Side-chain requirements of a nanobody against a nickel-type superoxide dismutase maturation protease

The surface covered by the nanobody on this target, the nickel-type superoxide dismutase maturation protease of an Actinomycetota bacterium, consisted of two loops and neighbouring strands, with nonpolar side chains lying near basic ones. All structures and outcomes below were computed, so they describe predicted rather than measured binding.

Target sequence: MHLPWFRATVEGLSMIPVLAPGERVLVRRTRDLAPGDVVVARDPEDRLVVKRVVRAETTADGQPGWWLEGDNAAASTDSRAYGVVPTTAILGRVIRQKVPPR

Starting nanobody: QVQLVESGGGLVQAGGSLRLSCTASGRTSSIKATAWFRQAPGKEREFLATVNFVNGKTYYMDSVKGRFTISRDKGKNTVYLQMDSLKPEDTAVYYCTALLDLATERLYWGQGTQVTVSS

Predicted complex (target, then binder):
């Protein structure tokens, strides 16, 4: 079953101060993105990450993609290290912060 | 890769102070940041404060800003949480954490130290 939303718990320090570790968020399963959006994505090692969309950018092989950065640069590995993230690696856009536990 | 041991917890009256210590061993030169969390009975774990080891910058959650101070002693691989103006609602198990690998963003956790603030 594929719900149009899912809950995620923020880990790590890369989105301080906007998202703190342990914070629950609601994520909409969408690829309708814009600069400034916060997204859940798969990095090149298939790890789940939470980062901010900086801009749209085409991948090296010509596919749609996004340049992603953590708000806390000193604690973030993101597009500055591994480049453009393809749209197919985006799981969704954060639409709510501080979601209560179930 | 690293082990973290918290100490300095205990019982204190409201308005009092405690200083928690977190000593790291193992691959301590790889630590990029440390952070303190707490978990009160029946509540979810709460992030409190962090210090970045690369640039020395700190960040505090509003619930503790102005009362708690995170600091580091590079020579002893030790991070501190100075807790002032303690309130009964600060009663919790306090955890030290470390971030070593920015790619995984996984935190390494200590075992925790109990702080109890009596009214």
């Amino acid at each position: 079953m594929h719900l149009p939303w899912f809950r995620a718990t923020v880990e790590g320090l890369s989105m301080i101060p906007v998202l703190a570790p342990g914070e629950r968020v609601l994520v909409r399963r969408t690829r309708d993105l814009a600069p400034g959006d916060v997204v859940v994505a798969r990095d090149p090692e298939d790890r789940l990450v939470v980062k901010r969309v900086v801009r749209a950018e085409t991948t090296a092989d010509g596919q749609p993609g996004w340049w992603l950065e953590g708000d806390n640069a000193a604690a973030s590995t993101d597009s500055r290290a591994y480049g453009v993230v393809p749209t197919t690696a985006i799981l969704g856009r954060v639409i709510r912060q501080k979601v209560p536990p179930r | 890769q690293v082990q973290l041991v918290e100490s300095g917890g205990g019982l204190v009256q409201a308005g009092g102070s405690l200083r928690l210590s977190c000593t790291a061993s193992g691959r301590t030169s790889s630590i990029k940041a440390t952070a303190w969390f707490r978990q009160a009975p029946g509540k979810e774990r709460e992030f409190l404060a962090t210090v970045n080891f690369v640039n020395g910058k700190t960040y505090y959650m509003d619930s503790v800003k102005g009362r708690f101070t995170i600091s580091r002693d590079k020579g002893k691989n030790t991070v501190y949480l100075q807790m002032d103006s303690l309130k009964p609602e600060d009663t919790a198990v306090y955890y030290c954490t470390a971030l070593l690998d920015l790619a995984t963003e996984r935190l390494y956790w200590g075992q925790g130290t109990q702080v109890t603030v009596s009214s």

Numbering is sequential along each chain, not by an antibody scheme. Initially, binder Phe37, Phe47 and Tyr59 covered a nonpolar patch formed by target Ile16, Pro17, Ala20 and Pro21, while binder Glu44 paired with target Arg24. The binder's CDR3 reached target Leu13, Ser14, Arg47, Lys51, Ala75 and Thr77. Each mutant was compared with the parent, the best design up to that point.

1. Y59L in CDR2, with L102G and E105S in CDR3, was predicted to impair binding. Binder Tyr59 had rested on target Ile16 and Pro17, and Leu102 on target Ala75, while Glu105 formed a hydrogen bond to target Ser14 and a salt bridge with Lys51. The mutant could not be placed reliably. Lost nonpolar surface or lost charge could each have been responsible.

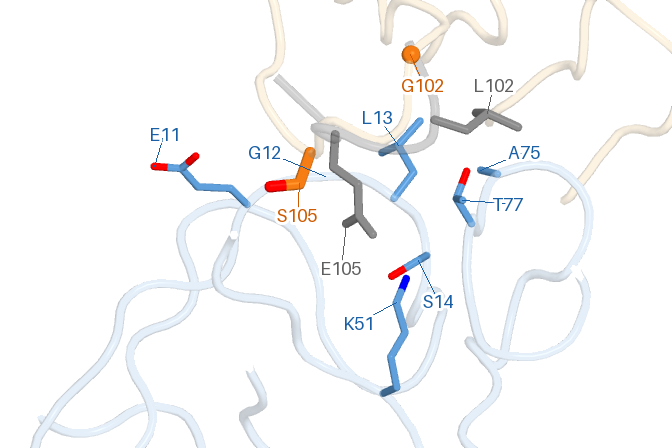
E105S and L102G near target Ser14, Lys51 and Ala75, with old side chains gray, new ones orange and target residues blue. In every panel, a dashed line is a polar contact in that particular model; some don't hold up in repeat predictions, and the text doesn't count them.

2. The CDR2 edits N52L and V54S gave a predicted gain and were carried forward. Binder Asn52 had grazed target Ala74 and Ala75, and leucine also brushed Leu13 and Asn72. Ser54 lightly met target Ala74, where valine had made no lasting contact, and binder Glu105 gained contact with target Gly12. These small changes did not single out either edit.

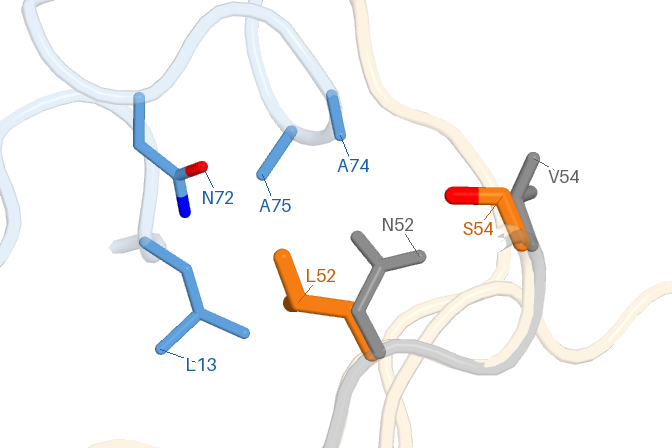
N52L and V54S with target Leu13, Asn72, Ala74 and Ala75.

3. With T50I in CDR2 and A103N in CDR3, predicted affinity fell. Binder Thr50 had skimmed target Leu13 and Ile16, and Ala103 had sat against target Thr77. Both replacements were larger and may have crowded the interface, but no dependable pose emerged to show this.

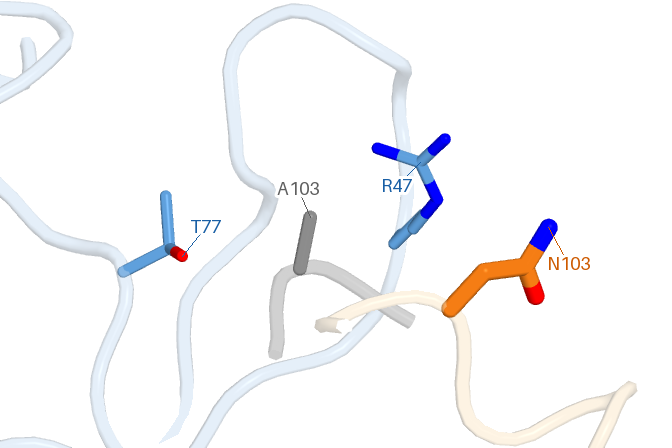
A103N laid onto the parent's pose, beside target Arg47 and Thr77.

4. Combining Y59F with T104L in CDR3 reduced predicted binding. Binder Tyr59 had contacted target Ile16, and Thr104 target Arg47. Each edit removed a hydroxyl, but neither hydroxyl had a known hydrogen bond to the target. With the mutant's placement uncertain, the loss remained unexplained.

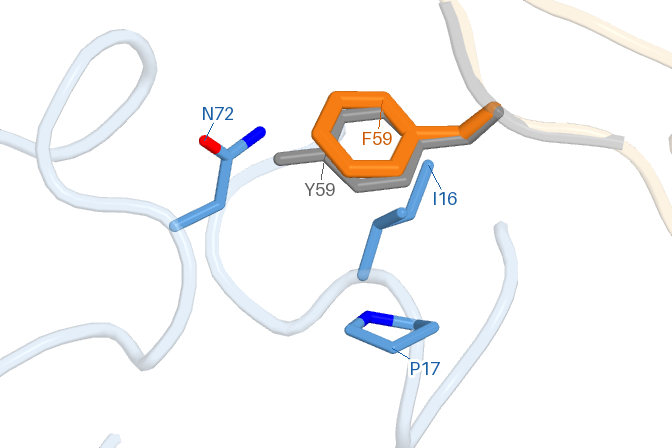
Y59F laid onto the parent's pose, near target Ile16, Pro17 and Asn72.

5. The single CDR3 edit L99I caused a large predicted loss. Binder Leu99 had lain against target Leu13, and the mutant had no well-defined binding mode. Isoleucine matches leucine in size but branches nearer the backbone, which suggested that this position depended on shape as well as hydrophobicity.

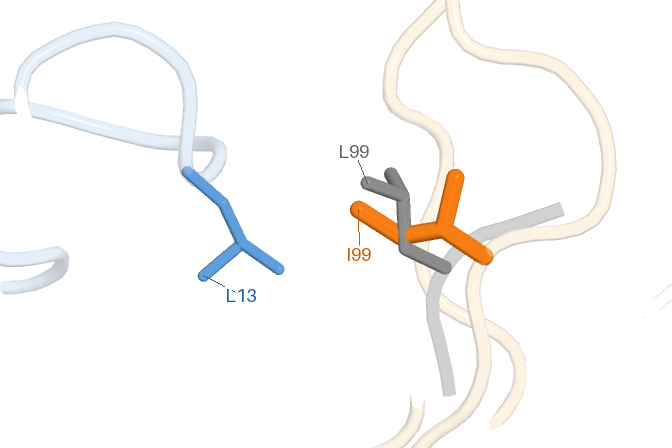
L99I beside target Leu13.

6. Predicted affinity fell sharply with Y59R and E105D. Binder Tyr59 had covered target Ile16, while Glu105 engaged target Gly12, Ser14 and Lys51. No trustworthy complex was obtained. Arginine would bring charge to a nonpolar patch, and aspartate might be too short to reach the lysine, but the two effects could not be separated.

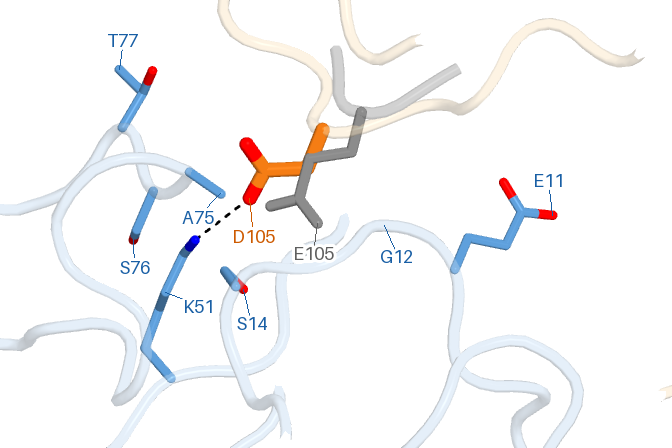
E105D near target Gly12, Ser14 and Lys51.

7. L102K and A103S, both in CDR3, were predicted to improve binding, and this mutant became the parent. Binder Lys102 lost leucine's contact with target Ala75 and found no stable partner, while Ser103 formed a backbone hydrogen bond to target Thr77, which alanine had simply touched. The pose shifted, bringing binder Leu52 against target Asn72 and moving Leu99 from target Leu13 to Ala75. Binder Glu105 exchanged target Gly12 and Ser14 for a hydrogen bond to the Thr77 backbone. The benefit may have come from this overall reseating.

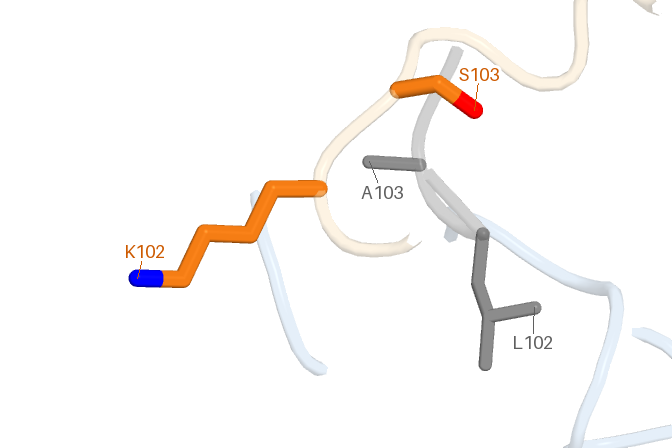
L102K and A103S, with the old binder laid onto the new pose and no target residue close enough to draw.

8. For L52F with Y59R, the predicted loss was large. Binder Leu52 had leaned on target Asn72, and Tyr59 on target Ile16 and Pro17. The mutant's position could not be established. Arg59 was shared with mutant 6, which cast suspicion on it, although the bulk of phenylalanine may also have mattered.

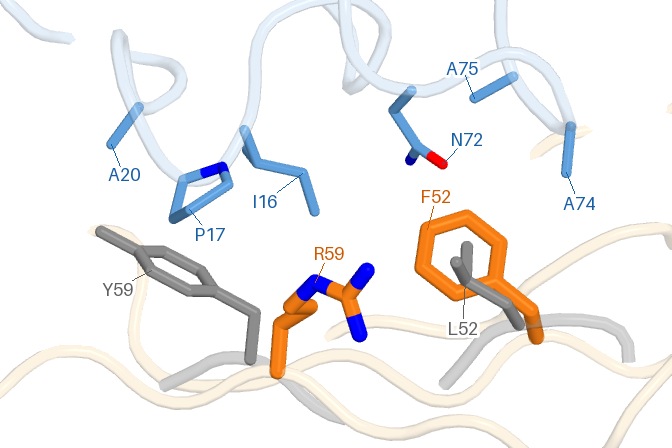
L52F and Y59R near target Ile16, Pro17, Asn72 and Ala74.

9. The CDR2 pair L52I and N55D left predicted binding essentially unchanged, and the parent was retained. Binder Ile52 only brushed target Asn72 and Ala74, loosening leucine's contact with Asn72. Neither residue at binder position 55 held on to the target. This edge of the interface appeared to tolerate altered branching and an added charge.

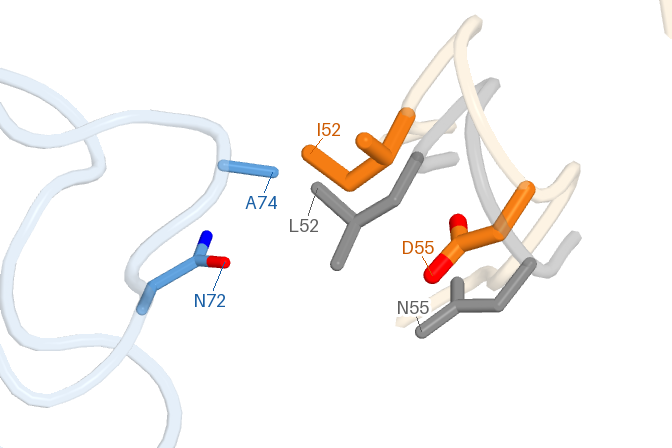
L52I and N55D with target Asn72 and Ala74.

10. A35Y in CDR1, together with Y59K, was predicted to impair binding severely. Binder Ala35 had fitted against target Leu13, and Tyr59 against target Ile16 and Pro17. Modelling gave no credible arrangement. Tyrosine may have overfilled the space left for alanine, and lysine, like arginine, would have charged the nonpolar patch.

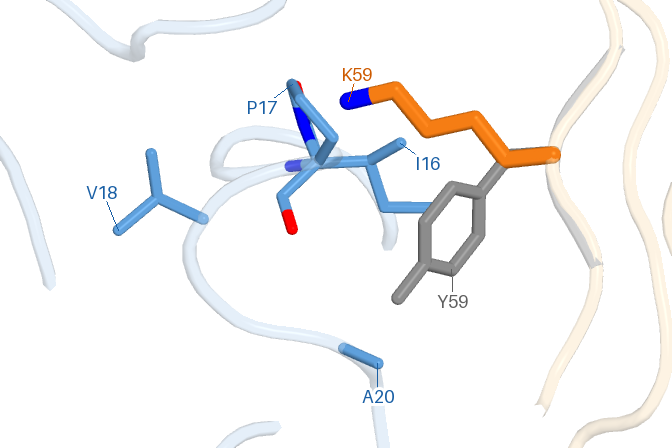
Y59K laid onto the parent's pose, near target Ile16, Pro17, Val18 and Ala20.

11. Predicted affinity rose with T28N and S30G in CDR1 and F53A in CDR2, and all three were kept. None of these positions had a persistent target contact before or after. Elsewhere, binder Lys102 gained a hydrogen bond to the backbone of target Ala73 and settled against Ala74 and Ser76, while binder Leu52 eased away from target Asn72. The effect was presumably indirect, perhaps through loop conformation.

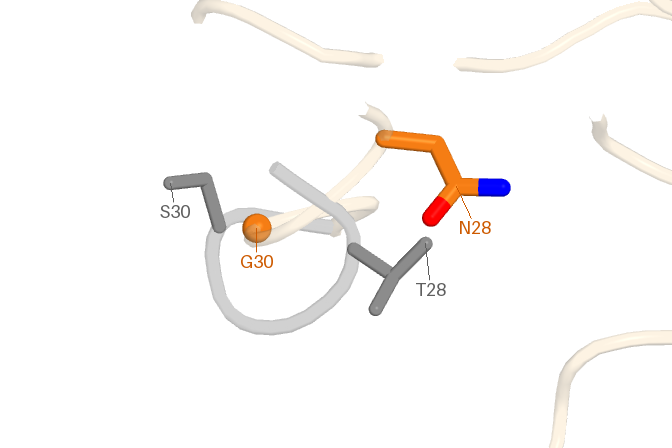
T28N and S30G, with no target residue close enough to draw.

12. K32Y in CDR1 improved predicted binding and was adopted. Lysine and tyrosine alike only grazed target Ala74, but binder Phe47 gained contact with target Leu13. The edit's own contacts did not explain the gain, though the ring may have steadied the surrounding binder loops.

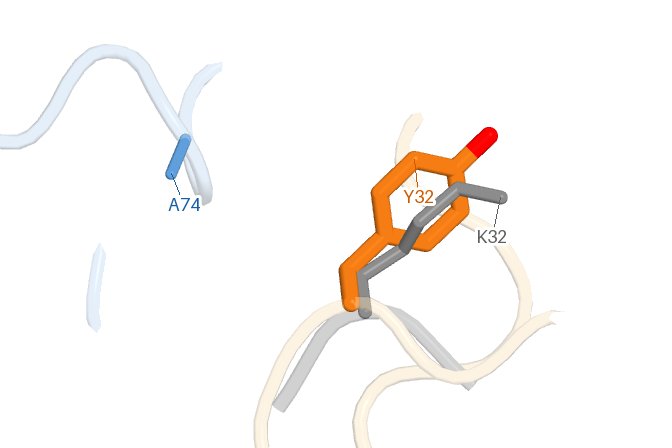
K32Y beside target Ala74.

13. Restoring the starting residues through L52N and S103A made no appreciable difference to predicted binding, so the parent stood. Binder Asn52 hydrogen-bonded to target Asn72 and pressed on Ala74, both only skimmed by leucine. Ala103 lost the backbone hydrogen bond that Ser103 now made to target Arg47, retaining faint contact with Arg47 and Thr77. Binder Lys102 also released target Ala74, and Glu105 target Ser76. Gains and losses may have cancelled.

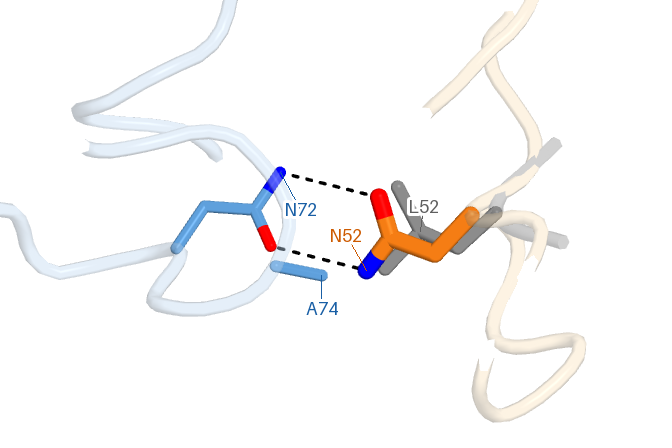
L52N with target Asn72 and Ala74.

14. Under the reversion K102L alone, predicted affinity held about level, and the edit was not kept. Binder Leu102 lost lysine's hydrogen bond to target Ala73 and its contact with Ala74. It preserved the contacts with target Ala75 and Ser76 and the backbone hydrogen bond to Thr77. The lysine's amino group thus seemed dispensable in this background.

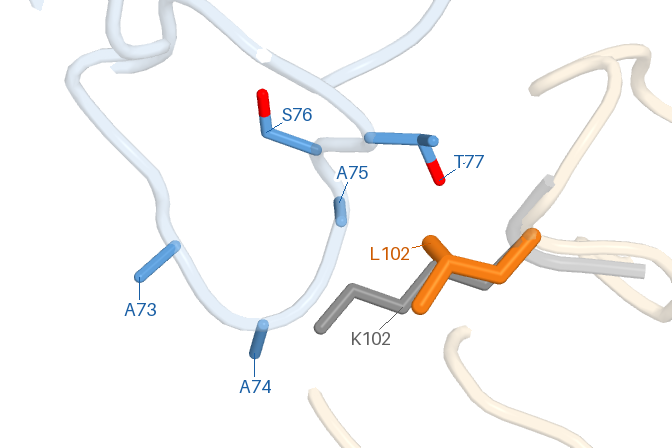
K102L along target Ala73 to Thr77.

15. Reverting two positions, Y32K and K102L, greatly reduced predicted binding. Binder residue 32 still grazed target Ala74, but Leu102 kept only target Ala75 and the backbone bond to Thr77, and binder Phe47 lost target Leu13. Since only Y32K distinguished this mutant from the previous one, the comparison supported an indirect role for Tyr32.

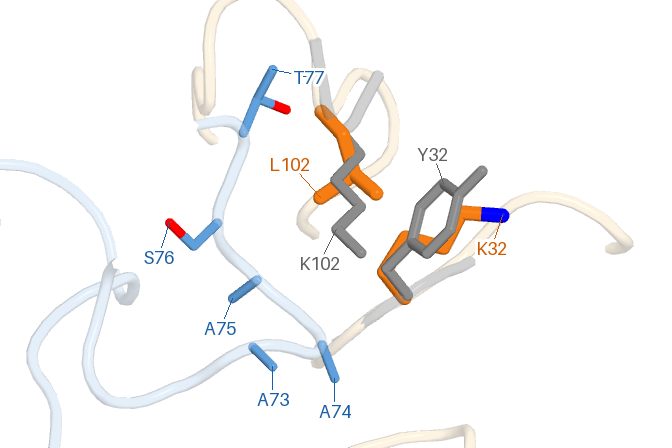
K102L and Y32K with target Ala73 to Thr77.

16. T50L alone brought a steep predicted loss. Binder Thr50 had lightly touched target Leu13, whereas leucine made glancing contacts with target Ile16, Ala20 and Pro21 in a different pose. As with the isoleucine of mutant 3, a larger nonpolar side chain may not have fitted here.

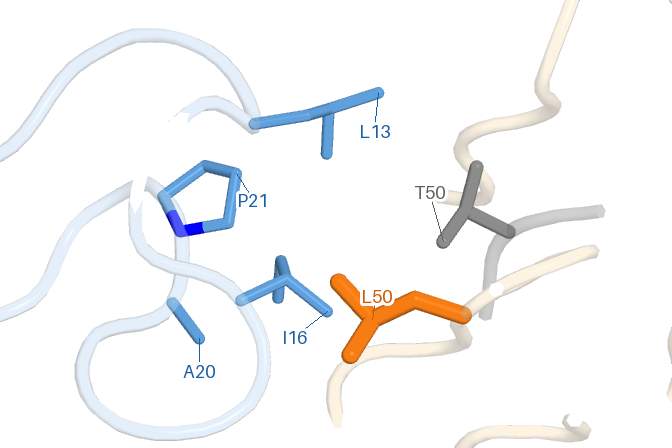
T50L with target Leu13, Ile16, Ala20 and Pro21.

17. With Y59I and the CDR3 edit L107I, predicted affinity dropped far below the parent's. Binder Ile59 kept target Ile16 but lost Pro17, and residue 107 moved from target Leu13 to Gly12 and Pro21. Binder Leu99 switched from target Ala75 to Leu13, and Lys102 gained a hydrogen bond to the target Ala74 backbone. Reduced cover of Pro17 and repacking around Leu13 were both plausible causes.

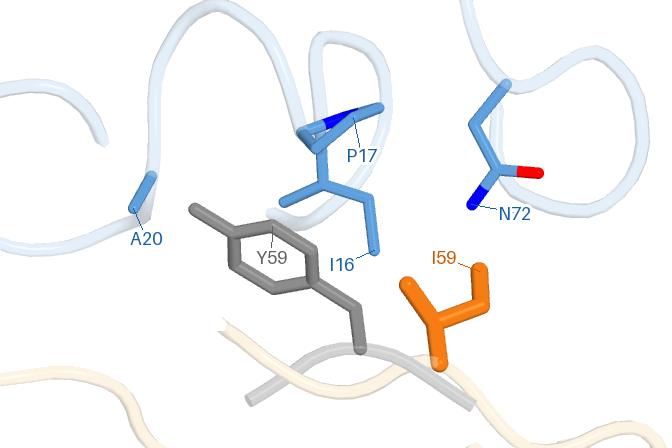
Y59I near target Ile16, Pro17, Ala20 and Asn72.

18. K102L with E105N was predicted to impair binding heavily. In a shifted pose, binder Leu102 left the target's Ala73 to Thr77 loop for Arg96. Binder residue 105 gave up target Lys51, Ser76 and Thr77, instead touching Val18 and Val38 and hydrogen-bonding to Arg52 and Arg96. Binder Phe47 and Leu107 lost target Leu13, and Met61 lost target Ala20. Because K102L alone had been neutral, E105N was implicated, probably through loss of the salt bridge.

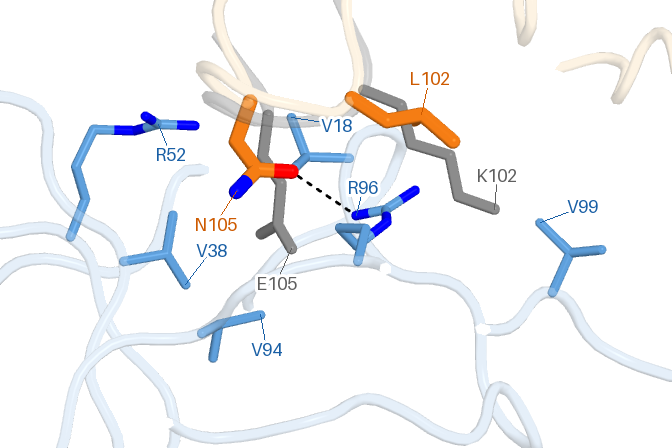
E105N and K102L near target Val18, Val38, Arg52 and Arg96, with the old binder laid onto the new pose.

The best design was mutant 12, carrying T28N, S30G, K32Y, N52L, F53A, V54S, L102K and A103S. Its interface was modelled with confidence, and its predicted binding was far better than that of the starting nanobody.

Final nanobody: QVQLVESGGGLVQAGGSLRLSCTASGRNSGIYATAWFRQAPGKEREFLATVLASNGKTYYMDSVKGRFTISRDKGKNTVYLQMDSLKPEDTAVYYCTALLDKSTERLYWGQGTQVTVSS

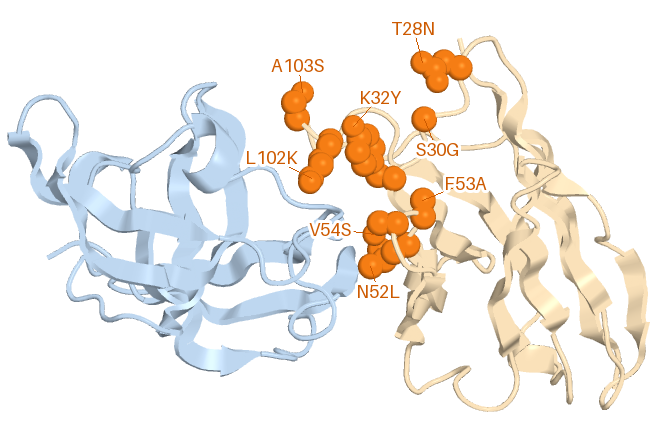
The final complex, with the target pale blue, the binder pale orange and side chains differing from the start as orange spheres.

The predictions favored aromatic and aliphatic cover of target Leu13, Ile16, Pro17, Ala20 and Pro21, supplied by binder Phe37, Phe47, Tyr59, Met61 and Leu107. Two binder glutamates provided salt bridges, Glu44 to target Arg24 and Glu105 to target Lys51, although Glu44, Phe37, Phe47 and Met61 were never varied. Against the target's Ala73 to Thr77 loop, the preferred binder residues were leucine at 99 and lysine or leucine at 102, supported indirectly by Tyr32. Binder position 52 accepted leucine, isoleucine or asparagine, and 103 serine or alanine.

The predictions argued against isoleucine at binder position 99, larger side chains at 50, and shortening or neutralizing Glu105. They also disfavored replacing binder Tyr59 or Leu107, or enlarging Ala35, although these were changed only alongside other edits. Overall, they favored preserving the nonpolar cover and salt bridges while adjusting the loop residues around them.